Design review: a nanobody against a PUA-like domain protein

Target: predicted RNA-binding protein containing a PUA-like domain, from Acidobacteriota (the sequence may be one domain of it): MPYLLKSEPDKYSYDDLLRDGETTWDGIKNNQALIYLRNMKKGEKLVIYHSNVGKAAIGTASVVSNGTDPDDPKTPIVRIKPGKRLKREKTLDDLRNSPLFTDSLLFRQFRLSVVPITDEQYDWLVHG

Starting design, a 123-residue nanobody, numbered sequentially along the chain: QVQLQESGGGLVQAGGSLRLSCAASERTDGIVAVGWFRQAPGREREFLAQIRWRGSITYYAESVKDRTTISRDNAKNTVYLEMNNLNADDTGIYFCAAREGIGGDAVKAYDYWGQGTQVTVSS

Predicted structure:
């Protein structure tokens, strides 16, 4: 199951992810987002979405690993790596106008920064 | 707001070791990780290591991982950096920093910074 990950570009942009080559997707405090993080599997498909400024899906990523810290076992340790920038960014308005996103958690829970998406939604973000 | 204070800098002989401390004062509730950076004269700030605030997982810059250790004393809210086999290229200002958000080795990912402590390596 693919996921959309929100990040504020002033804090950590897709360019930062490309430069790092791999990073830990930590700093998530929302309990529902943590549940989604725990369910991620190695190789899971991801879309990075810039929130706050330049609100748009920007590029793809994938899960490298999902584990635990023995001294903090409730917090998932998810490592991700970048894929490719989308050929065409999909703005928040693009998503609002797409019938694929009519009842999306993206709109129903605006503060949720880890959002499960369907394979069809993923394919549209990447190819549409 | 968390405040960070580095200590333990000074003059060190080449081949020697450093042990720096980063004391966190005030609230740490939102802190995800603490890292160490350094800035040599005329150069950009460079990531060295980070440790998760509520755990034990550490990450190191490849260039220093063989001679560097980051650790934390929970009772003192203090993070330590040890680095062995120092040389002149290790001279610079060493900063500790804390982040609340998504982690990497990027300077802008770190929200709170100490004032820095000077380390000078002499031959």
């Amino acid at each position: 199951m693919p996921y959309l990950l929100k990040s504020e570009p002033d804090k950590y942009s897709y360019d930062d992810l490309l430069r790092d080559g791999e990073t830990t997707w930590d700093g998530i405090k929302n309990n529902q987002a943590l549940i989604y993080l725990r369910n991620m599997k190695k190789g899971e498909k991801l879309v990075i979405y810039h929130s706050n400024v330049g609100k748009a899906a920007i590029g793809t990523a994938s899960v490298v690993s999902n584990g635990t810290d023995p001294d903090d076992p409730k917090t998932p340790i998810v490592r991700i790596k970048p894929g490719k920038r989308l050929k065409r960014e999909k703005t928040l308005d693009d998503l609002r106008n797409s019938p694929l996103f009519t009842d999306s958690l993206l709109f129903r829970q605006f503060r949720l920064s880890v959002v499960p998406i369907t394979d069809e939604q993923y394919d549209w973000l990447v190819h549409g | 707001q968390v405040q960070l204070q580095e200590s333990g800098g000074g003059l060190v002989q080449a081949g020697g070791s450093l042990r720096l401390s980063c004391a966190a004062s005030e609230r740490t509730d939102g802190i995800v990780a603490v890292g160490w950076f350094r800035q040599a004269p005329g150069r950009e700030r460079e990531f060295l290591a980070q440790i998760r605030w509520r755990g034990s997982i550490t990450y190191y810059a490849e260039s220093v991982k063989d001679r560097t250790t980051i650790s934390r004393d929970n009772a003192k809210n203090t993070v330590y950096l040890e680095m062995n086999n120092l040389n002149a290229d290790d001279t610079g200002i060493y900063f500790c920093a804390a982040r609340e958000g998504i982690g990497g080795d990027a300077v802008k990912a770190y929200d709170y910074w100490g004032q820095g402590t000077q380390v000078t390596v002499s031959s």

Every structure and every outcome below was computed; the changes in binding are predictions, and none has been measured.

1. The starting design was the first incumbent, and the first variant changed three CDR3 residues: Gly104→Pro + Asp105→Leu + Asp111→Trp. With these substitutions, the binder was predicted to bind the target far less tightly. In the incumbent, Asp111 formed a salt bridge with the target's Lys11, Asp105 sat close to the like-charged Asp20, and Gly104 only grazed Thr23. The variant could not be placed on the target with confidence, so its new contacts cannot be read. Losing the Asp111 charge opposite Lys11 may have contributed, but the three changes were not separated. The incumbent stayed.

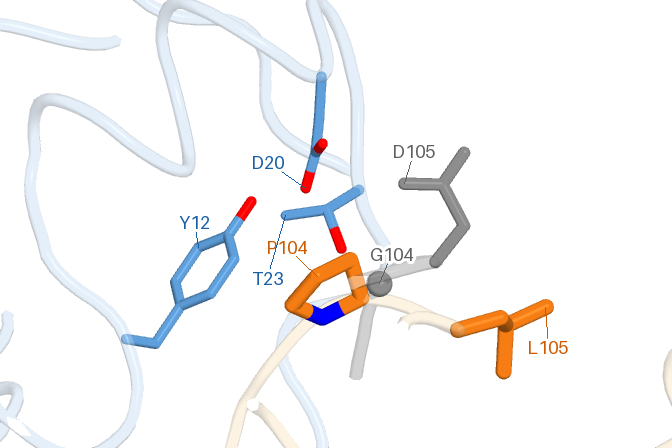
Close-up of Gly104→Pro and Asp105→Leu, with the old side chains in gray, the new ones in orange and the target's Tyr12, Asp20 and Thr23 in blue. In every panel, a dashed line is a polar contact in that particular model; the text follows the consensus of the predictions, so the two can differ.

2. The next variant carried Ile57→Tyr, in CDR2. The complex it formed with the target was predicted to be about as tight as the incumbent's. Ile57 made a backbone hydrogen bond to Asp69 and lay against Asp69 and Ile77; Tyr57 kept all of that. Nearby, the binder's Tyr59 exchanged its hydrogen bond to Thr24 for one to Arg79. Tyrosine's ring probably supplied enough nonpolar surface to stand in for isoleucine. The incumbent stayed.

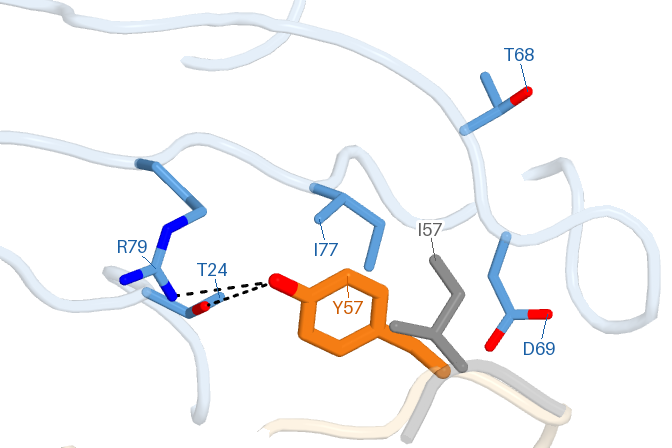
Close-up of Ile57→Tyr beside the target's Thr24, Thr68, Asp69, Ile77 and Arg79.

3. Gly101→Ala + Gly104→Asn + Asp105→Glu, all in CDR3, came next. For the target, this combination was predicted to be unfavorable, by a plain margin. Ala101 moved from a light touch on Asp26 and Gly27 to packing against Lys11, while Asn104 still only brushed Thr23. Glu105 remained near Asp20, and the binder's Tyr59 lost its packing on Arg79. Glutamate keeps the negative charge of aspartate, so any repulsion from Asp20 would be expected to persist. Which change did the harm is unresolved, and the incumbent stayed.

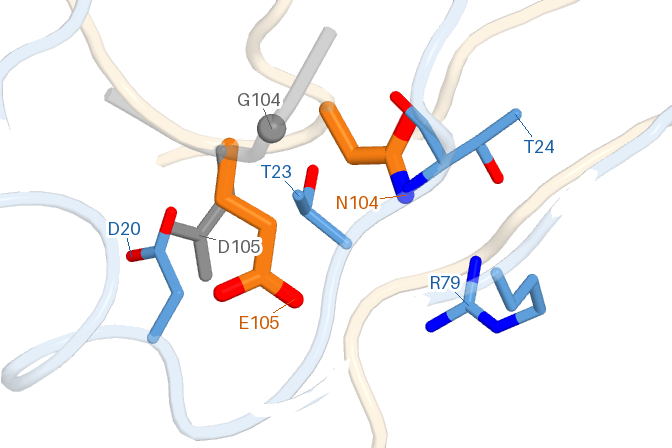
Close-up of Asp105→Glu and Gly104→Asn beside the target's Asp20, Thr23, Thr24 and Arg79.

4. Three CDR3 changes followed: Arg99→His + Ile102→Tyr + Gly103→Trp. The binding call, again a prediction, was greatly weakened relative to the incumbent. Before the change, Arg99 formed a salt bridge with Asp26, Ile102 packed against Tyr12 and Trp25, and Gly103 lightly touched Tyr12, Thr23 and Asp26. No reliable placement emerged for the variant. One possible reason is the bulk of tryptophan where glycine had sat close to the target, though the combination cannot confirm it. The incumbent stayed.

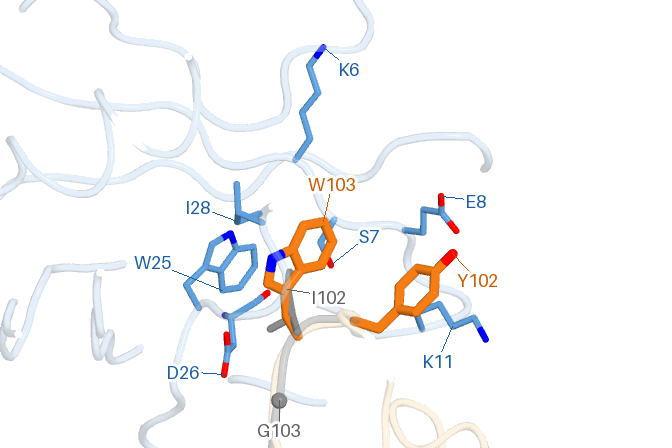
Close-up of Gly103→Trp and Ile102→Tyr beside the target's Lys6, Ser7, Glu8, Lys11, Trp25, Asp26 and Ile28.

5. Gly103→Leu then tested that CDR3 position alone. Put simply, the substitution was predicted to make the binder stick to the target far less tightly. Gly103 had made only slight contacts with Tyr12, Thr23 and Asp26, and with leucine in its place the model lost any dependable view of the complex. A glycine with few contacts can still matter: there may be no room here for a side chain. The incumbent stayed.

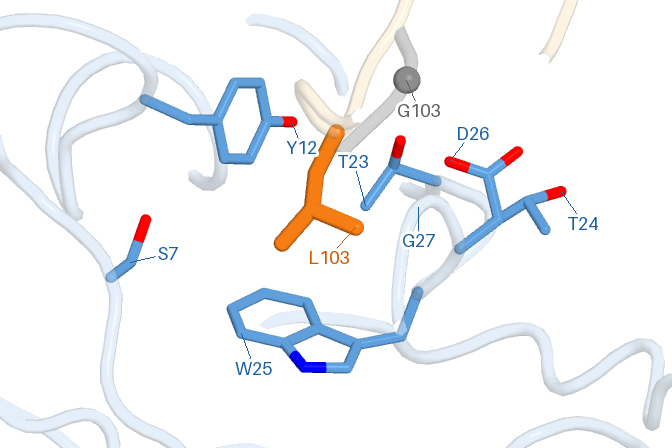
Close-up of Gly103→Leu beside the target's Ser7, Tyr12, Thr23, Thr24, Trp25, Asp26 and Gly27.

6. Val32→Ile was a small change in CDR1. Introducing it was predicted to leave binding to the target essentially intact. Val32 packed against Asp26; Ile32 did the same and also reached Gly27. Both side chains are nonpolar and similar in size, which probably explains the small effect. The incumbent stayed.

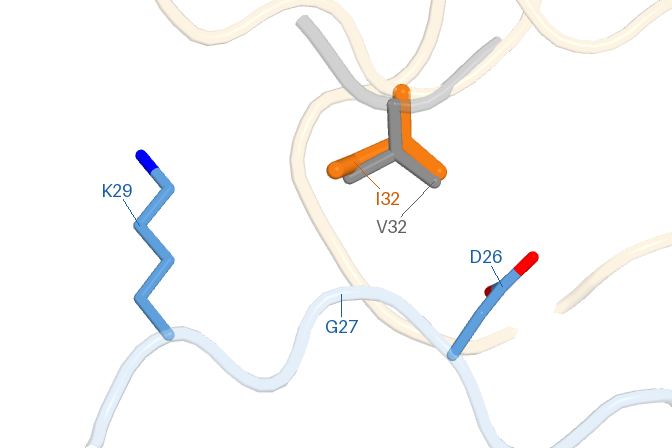
Close-up of Val32→Ile beside the target's Asp26, Gly27 and Lys29.

7. Ile57→Leu returned to CDR2. With it, the binder was predicted to bind the target about as tightly as before. Leu57 preserved the backbone hydrogen bond to Asp69 and the packing on Asp69 and Ile77. Elsewhere, the binder's Asp105 gained a salt bridge with Arg19, without a visible benefit in the prediction. Leucine is as nonpolar as isoleucine and much the same size, so a similar result is unsurprising. The incumbent stayed.

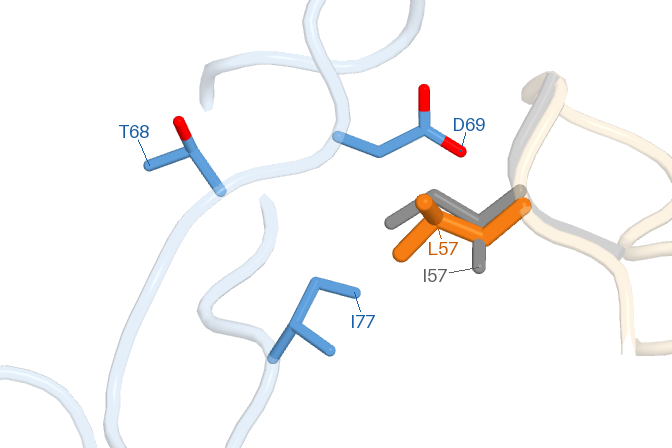
Close-up of Ile57→Leu beside the target's Thr68, Asp69 and Ile77.

8. One variant spanned two loops: Arg54→Tyr in CDR2 + Ile102→Tyr + Lys108→Tyr in CDR3. Its complex with the target was predicted to be much looser than the incumbent's. Lys108 had formed a salt bridge with Asp16, hydrogen-bonded to the backbone of Pro9 and packed on Lys11. Ile102 had rested on Tyr12 and Trp25, and Arg54 had lightly touched Asp71 and Asp72. The variant's pose was too uncertain to interpret. Tyrosine cannot replace lysine's positive charge opposite Asp16, a plausible part of the loss, but the changes were not tested apart. The incumbent stayed.

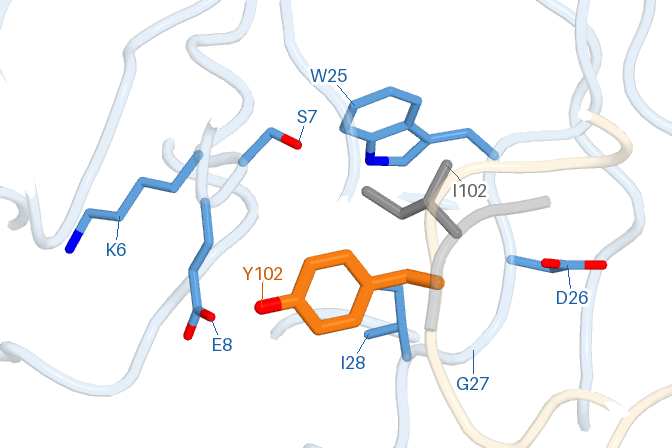
Close-up of Ile102→Tyr beside the target's Lys6, Ser7, Glu8, Trp25, Asp26, Gly27 and Ile28.

9. Ser56→Asn in CDR2 + Arg99→Lys + Gly104→Lys in CDR3 came next. For the target, this set was predicted to be strongly unfavorable. Ser56 had hydrogen-bonded to Asp69 and Asp71, with a further bond from its backbone to Asp69, and Arg99 had paired with Asp26. The new contacts could not be modelled with confidence. Asn56 is still polar and Lys99 still positive, so polarity and charge alone do not explain the result. The incumbent stayed.

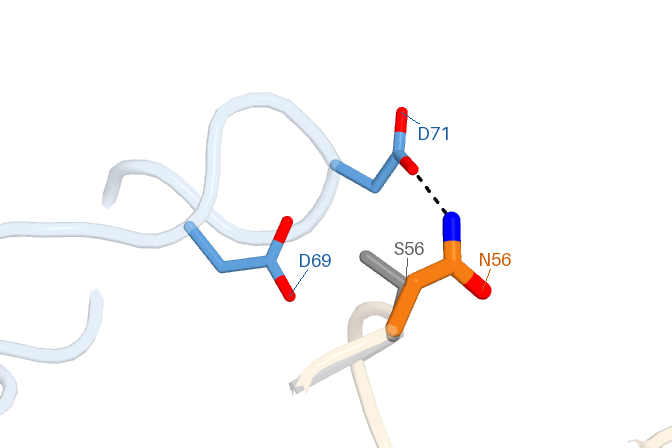
Close-up of Ser56→Asn beside the target's Asp69 and Asp71.

10. Arg52→Ile was a single change in CDR2. Its binding call was a predicted weakening relative to the incumbent, plain but not extreme. Arg52 formed salt bridges with Asp69 and Asp72 and packed on Ile77; Ile52 was left with faint contacts to Asp26 and Asp69. Isoleucine has neither a charge nor a hydrogen-bonding group in its side chain, a poor match for this acidic patch. The incumbent stayed.

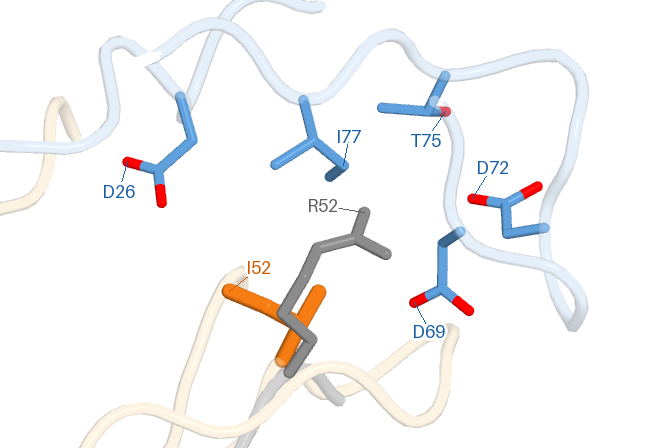
Close-up of Arg52→Ile beside the target's Asp26, Asp69, Asp72, Thr75 and Ile77.

11. Ile102→Lys altered CDR3. Put simply, it was predicted to leave the binder sticking to the target about as well as before. Lys102 kept the packing on Trp25 but lost Tyr12, while the binder's Arg54 picked up packing on Asp72. The nonpolar part of lysine's long side chain may have been enough to cover Trp25. The incumbent stayed.

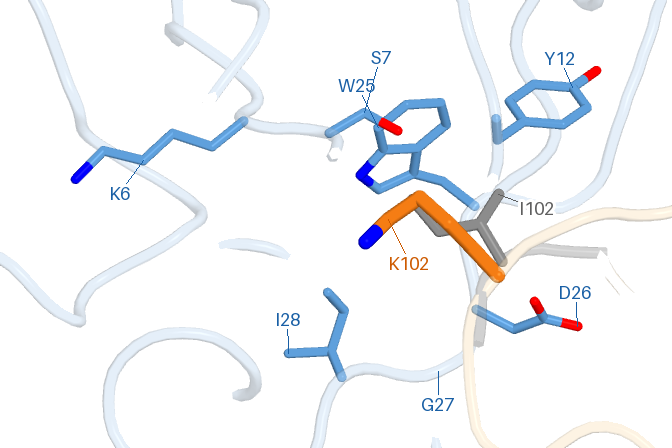
Close-up of Ile102→Lys beside the target's Lys6, Ser7, Tyr12, Trp25, Asp26, Gly27 and Ile28.

12. Gly55→Ser + Tyr59→Trp in CDR2 joined Gly104→Pro in CDR3. Introducing all three was predicted to lower binding to the target by a large margin. Tyr59 had hydrogen-bonded to Thr24 and packed on Arg79; Gly55 had skimmed Asp69, Asp71 and Asp72, and Gly104 had touched Thr23. No trustworthy pose was found for the variant. Proline's rigidity may not suit this part of CDR3, but its effect was never isolated. The incumbent stayed.

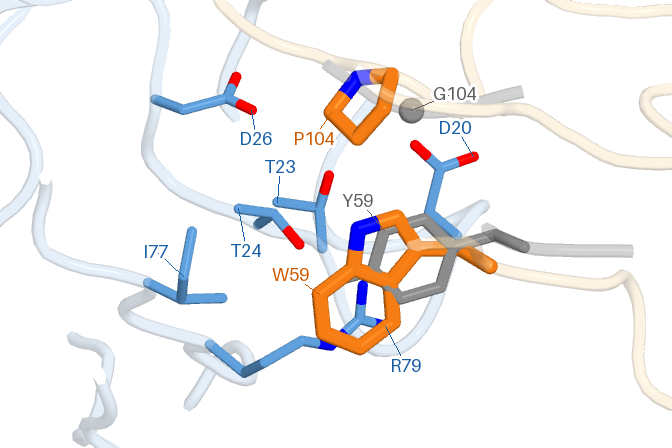
Close-up of Tyr59→Trp and Gly104→Pro beside the target's Asp20, Thr23, Thr24, Asp26, Ile77 and Arg79.

13. The next variant combined Arg52→Thr + Arg54→Lys in CDR2 with Ile102→Asn in CDR3. With these, the binder was predicted to bind the target less tightly. Thr52 merely grazed Asp69, Lys54 kept its light touches on Asp71 and Asp72, and Asn102 shifted from Tyr12 and Trp25 to Asp26. Ile57 lost its backbone hydrogen bond to Asp69. Tyr59 gained packing on Thr24, and Asp105 a salt bridge with Arg19. Giving up Arg52's charge beside the acidic residues probably contributed, though the shares cannot be assigned. The incumbent stayed.

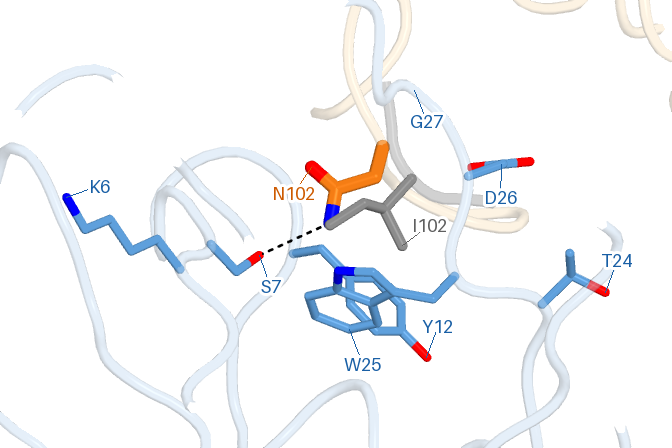
Close-up of Ile102→Asn beside the target's Lys6, Ser7, Tyr12, Thr24, Trp25, Asp26 and Gly27.

14. Arg52→Tyr + Ser56→Gly in CDR2 were paired with Lys108→Thr in CDR3. The resulting complex was predicted to be far looser than the incumbent's. At stake were the Arg52 salt bridges to Asp69 and Asp72, the Ser56 hydrogen bonds to Asp69 and Asp71, and the Lys108 salt bridge to Asp16. The variant had no pose firm enough to show what replaced them. Glycine has no side chain to hydrogen-bond and threonine no charge, so both may have cost binding. The incumbent stayed.

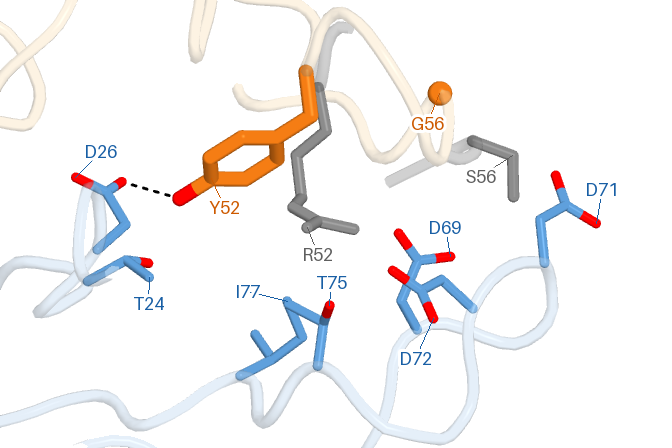
Close-up of Arg52→Tyr and Ser56→Gly beside the target's Thr24, Asp26, Asp69, Asp71, Asp72, Thr75 and Ile77.

15. Arg52→Tyr in CDR2 appeared again, now with Asp105→Arg + Lys108→Arg in CDR3. For the target, this trio was predicted to be strongly favorable. Tyr52 gave up the salt bridges to Asp69 and Asp72 but hydrogen-bonded to Asp26 and packed on it. Arg105 packed on Asp20, where Asp105 had been a like charge. Arg108 kept the salt bridge to Asp16 and hydrogen-bonded to the backbone of Asp10, and Tyr59 added packing on Thr24. Replacing a negative charge with a positive one beside Asp20 probably helped, but the gain belongs to the trio. This variant became the incumbent, and all three substitutions were carried forward.

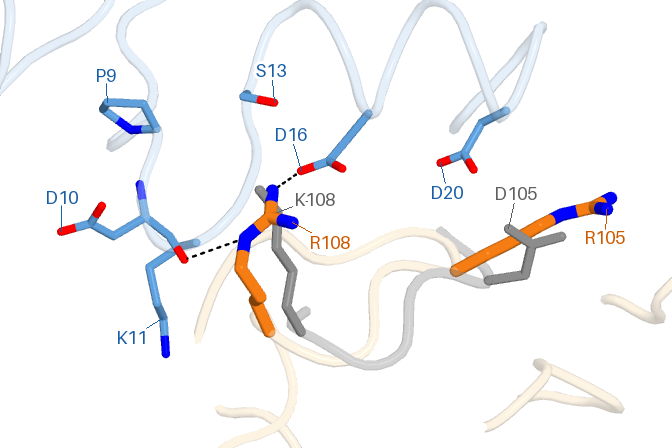
Close-up of Lys108→Arg and Asp105→Arg beside the target's Pro9, Asp10, Lys11, Ser13, Asp16 and Asp20.

16. On this new incumbent, Gly103→Trp was tried alone in CDR3. The binding call was a predicted weakening, and a large one. Trp103 packed against seven target residues (Lys6, Ser7, Tyr12, Trp25, Asp26, Ile28 and Ser113) where glycine had lightly touched two, Tyr12 and Asp26. Yet Ile102 traded Trp25 for Lys11, and Arg105 left Asp20 and came near the like-charged Arg79. The added contacts do not explain the result; the bulky ring may have cost more by disturbing its neighbors. The incumbent stayed.

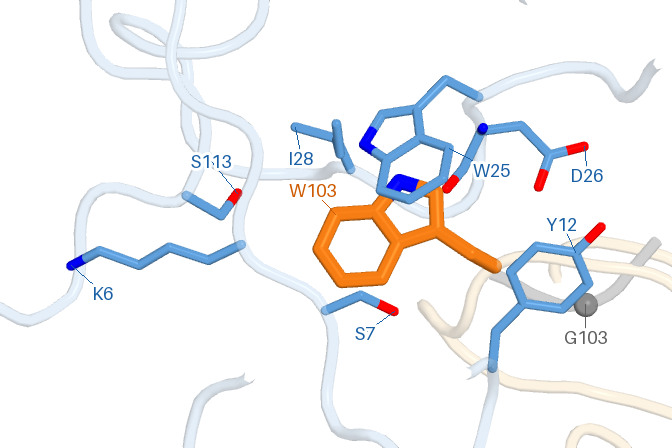
Close-up of Gly103→Trp beside the target's Lys6, Ser7, Tyr12, Trp25, Asp26, Ile28 and Ser113.

17. Ala109→Ser was a single change in CDR3. Put simply, it was predicted to make the binder stick to the target more tightly, by a plain margin. Ala109 had only packed on Lys11. Ser109 formed two hydrogen bonds there, one from its own backbone to Lys11 and one from its side chain to the backbone of Lys11. Gly103 gained a backbone hydrogen bond to Asp26, while Arg108 lost its bond to the backbone of Asp10. Serine's hydroxyl, which alanine lacks, is the likely source of the side-chain bond. This variant became the incumbent.

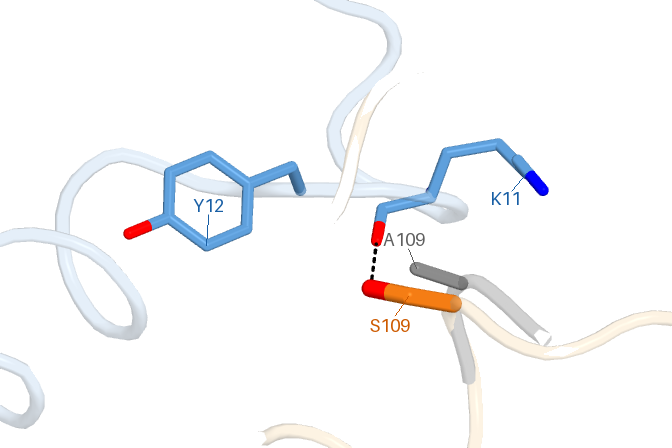
Close-up of Ala109→Ser beside the target's Lys11 and Tyr12.

The best design overall was this last variant, which carries Arg52→Tyr + Asp105→Arg + Lys108→Arg + Ala109→Ser and was predicted to bind far more tightly than the starting design: QVQLQESGGGLVQAGGSLRLSCAASERTDGIVAVGWFRQAPGREREFLAQIYWRGSITYYAESVKDRTTISRDNAKNTVYLEMNNLNADDTGIYFCAAREGIGGRAVRSYDYWGQGTQVTVSS

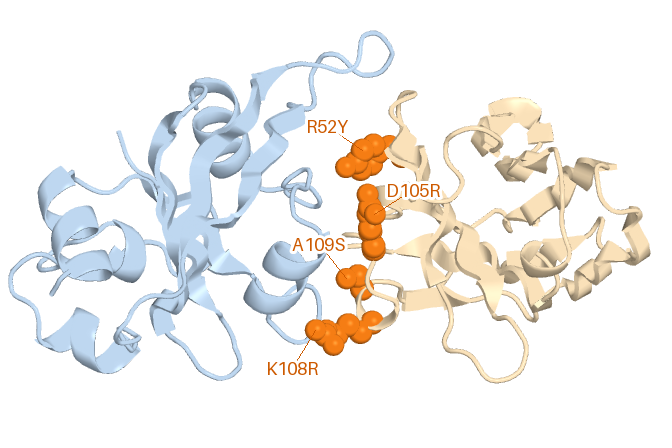
The whole final complex, with the target in pale blue, the binder in pale orange and the side chains that differ from the start shown as orange spheres.

What the predictions favor is a binder that answers this target's acidic surface with well-placed positive and polar groups. In CDR3, position 108 appears to want a positive side chain opposite Asp16: arginine featured in the large gain, while tyrosine and threonine appeared only in failed combinations. Position 105 is best kept free of negative charge near Asp20, and arginine is the favored choice, though it too was tested only in company. Arg99 and its salt bridge to Asp26 are worth keeping, as is Asp111 opposite Lys11; changes at either were never tested alone. Serine at 109 has the clearest support, having improved the prediction by itself.

Position 103 should stay glycine, since leucine and tryptophan each caused a large predicted loss on their own. Gly104 is also safer left alone, particularly from proline, although every test there came with other changes. Position 102 needs side chain that can cover Trp25: isoleucine served well and lysine did about equally.

In CDR2, position 52 calls for a side chain that can engage the nearby aspartates. Arginine does so by charge and tyrosine by hydrogen bonding to Asp26, whereas isoleucine alone was worse; tyrosine's own contribution remains unproven. Ser56, bonded to Asp69 and Asp71, and Tyr59, beside Thr24 and Arg79, are best retained. Position 57 tolerates isoleucine, leucine or tyrosine against Ile77, and position 32 in CDR1 accepts valine or isoleucine, so neither looks like a promising place to seek large gains.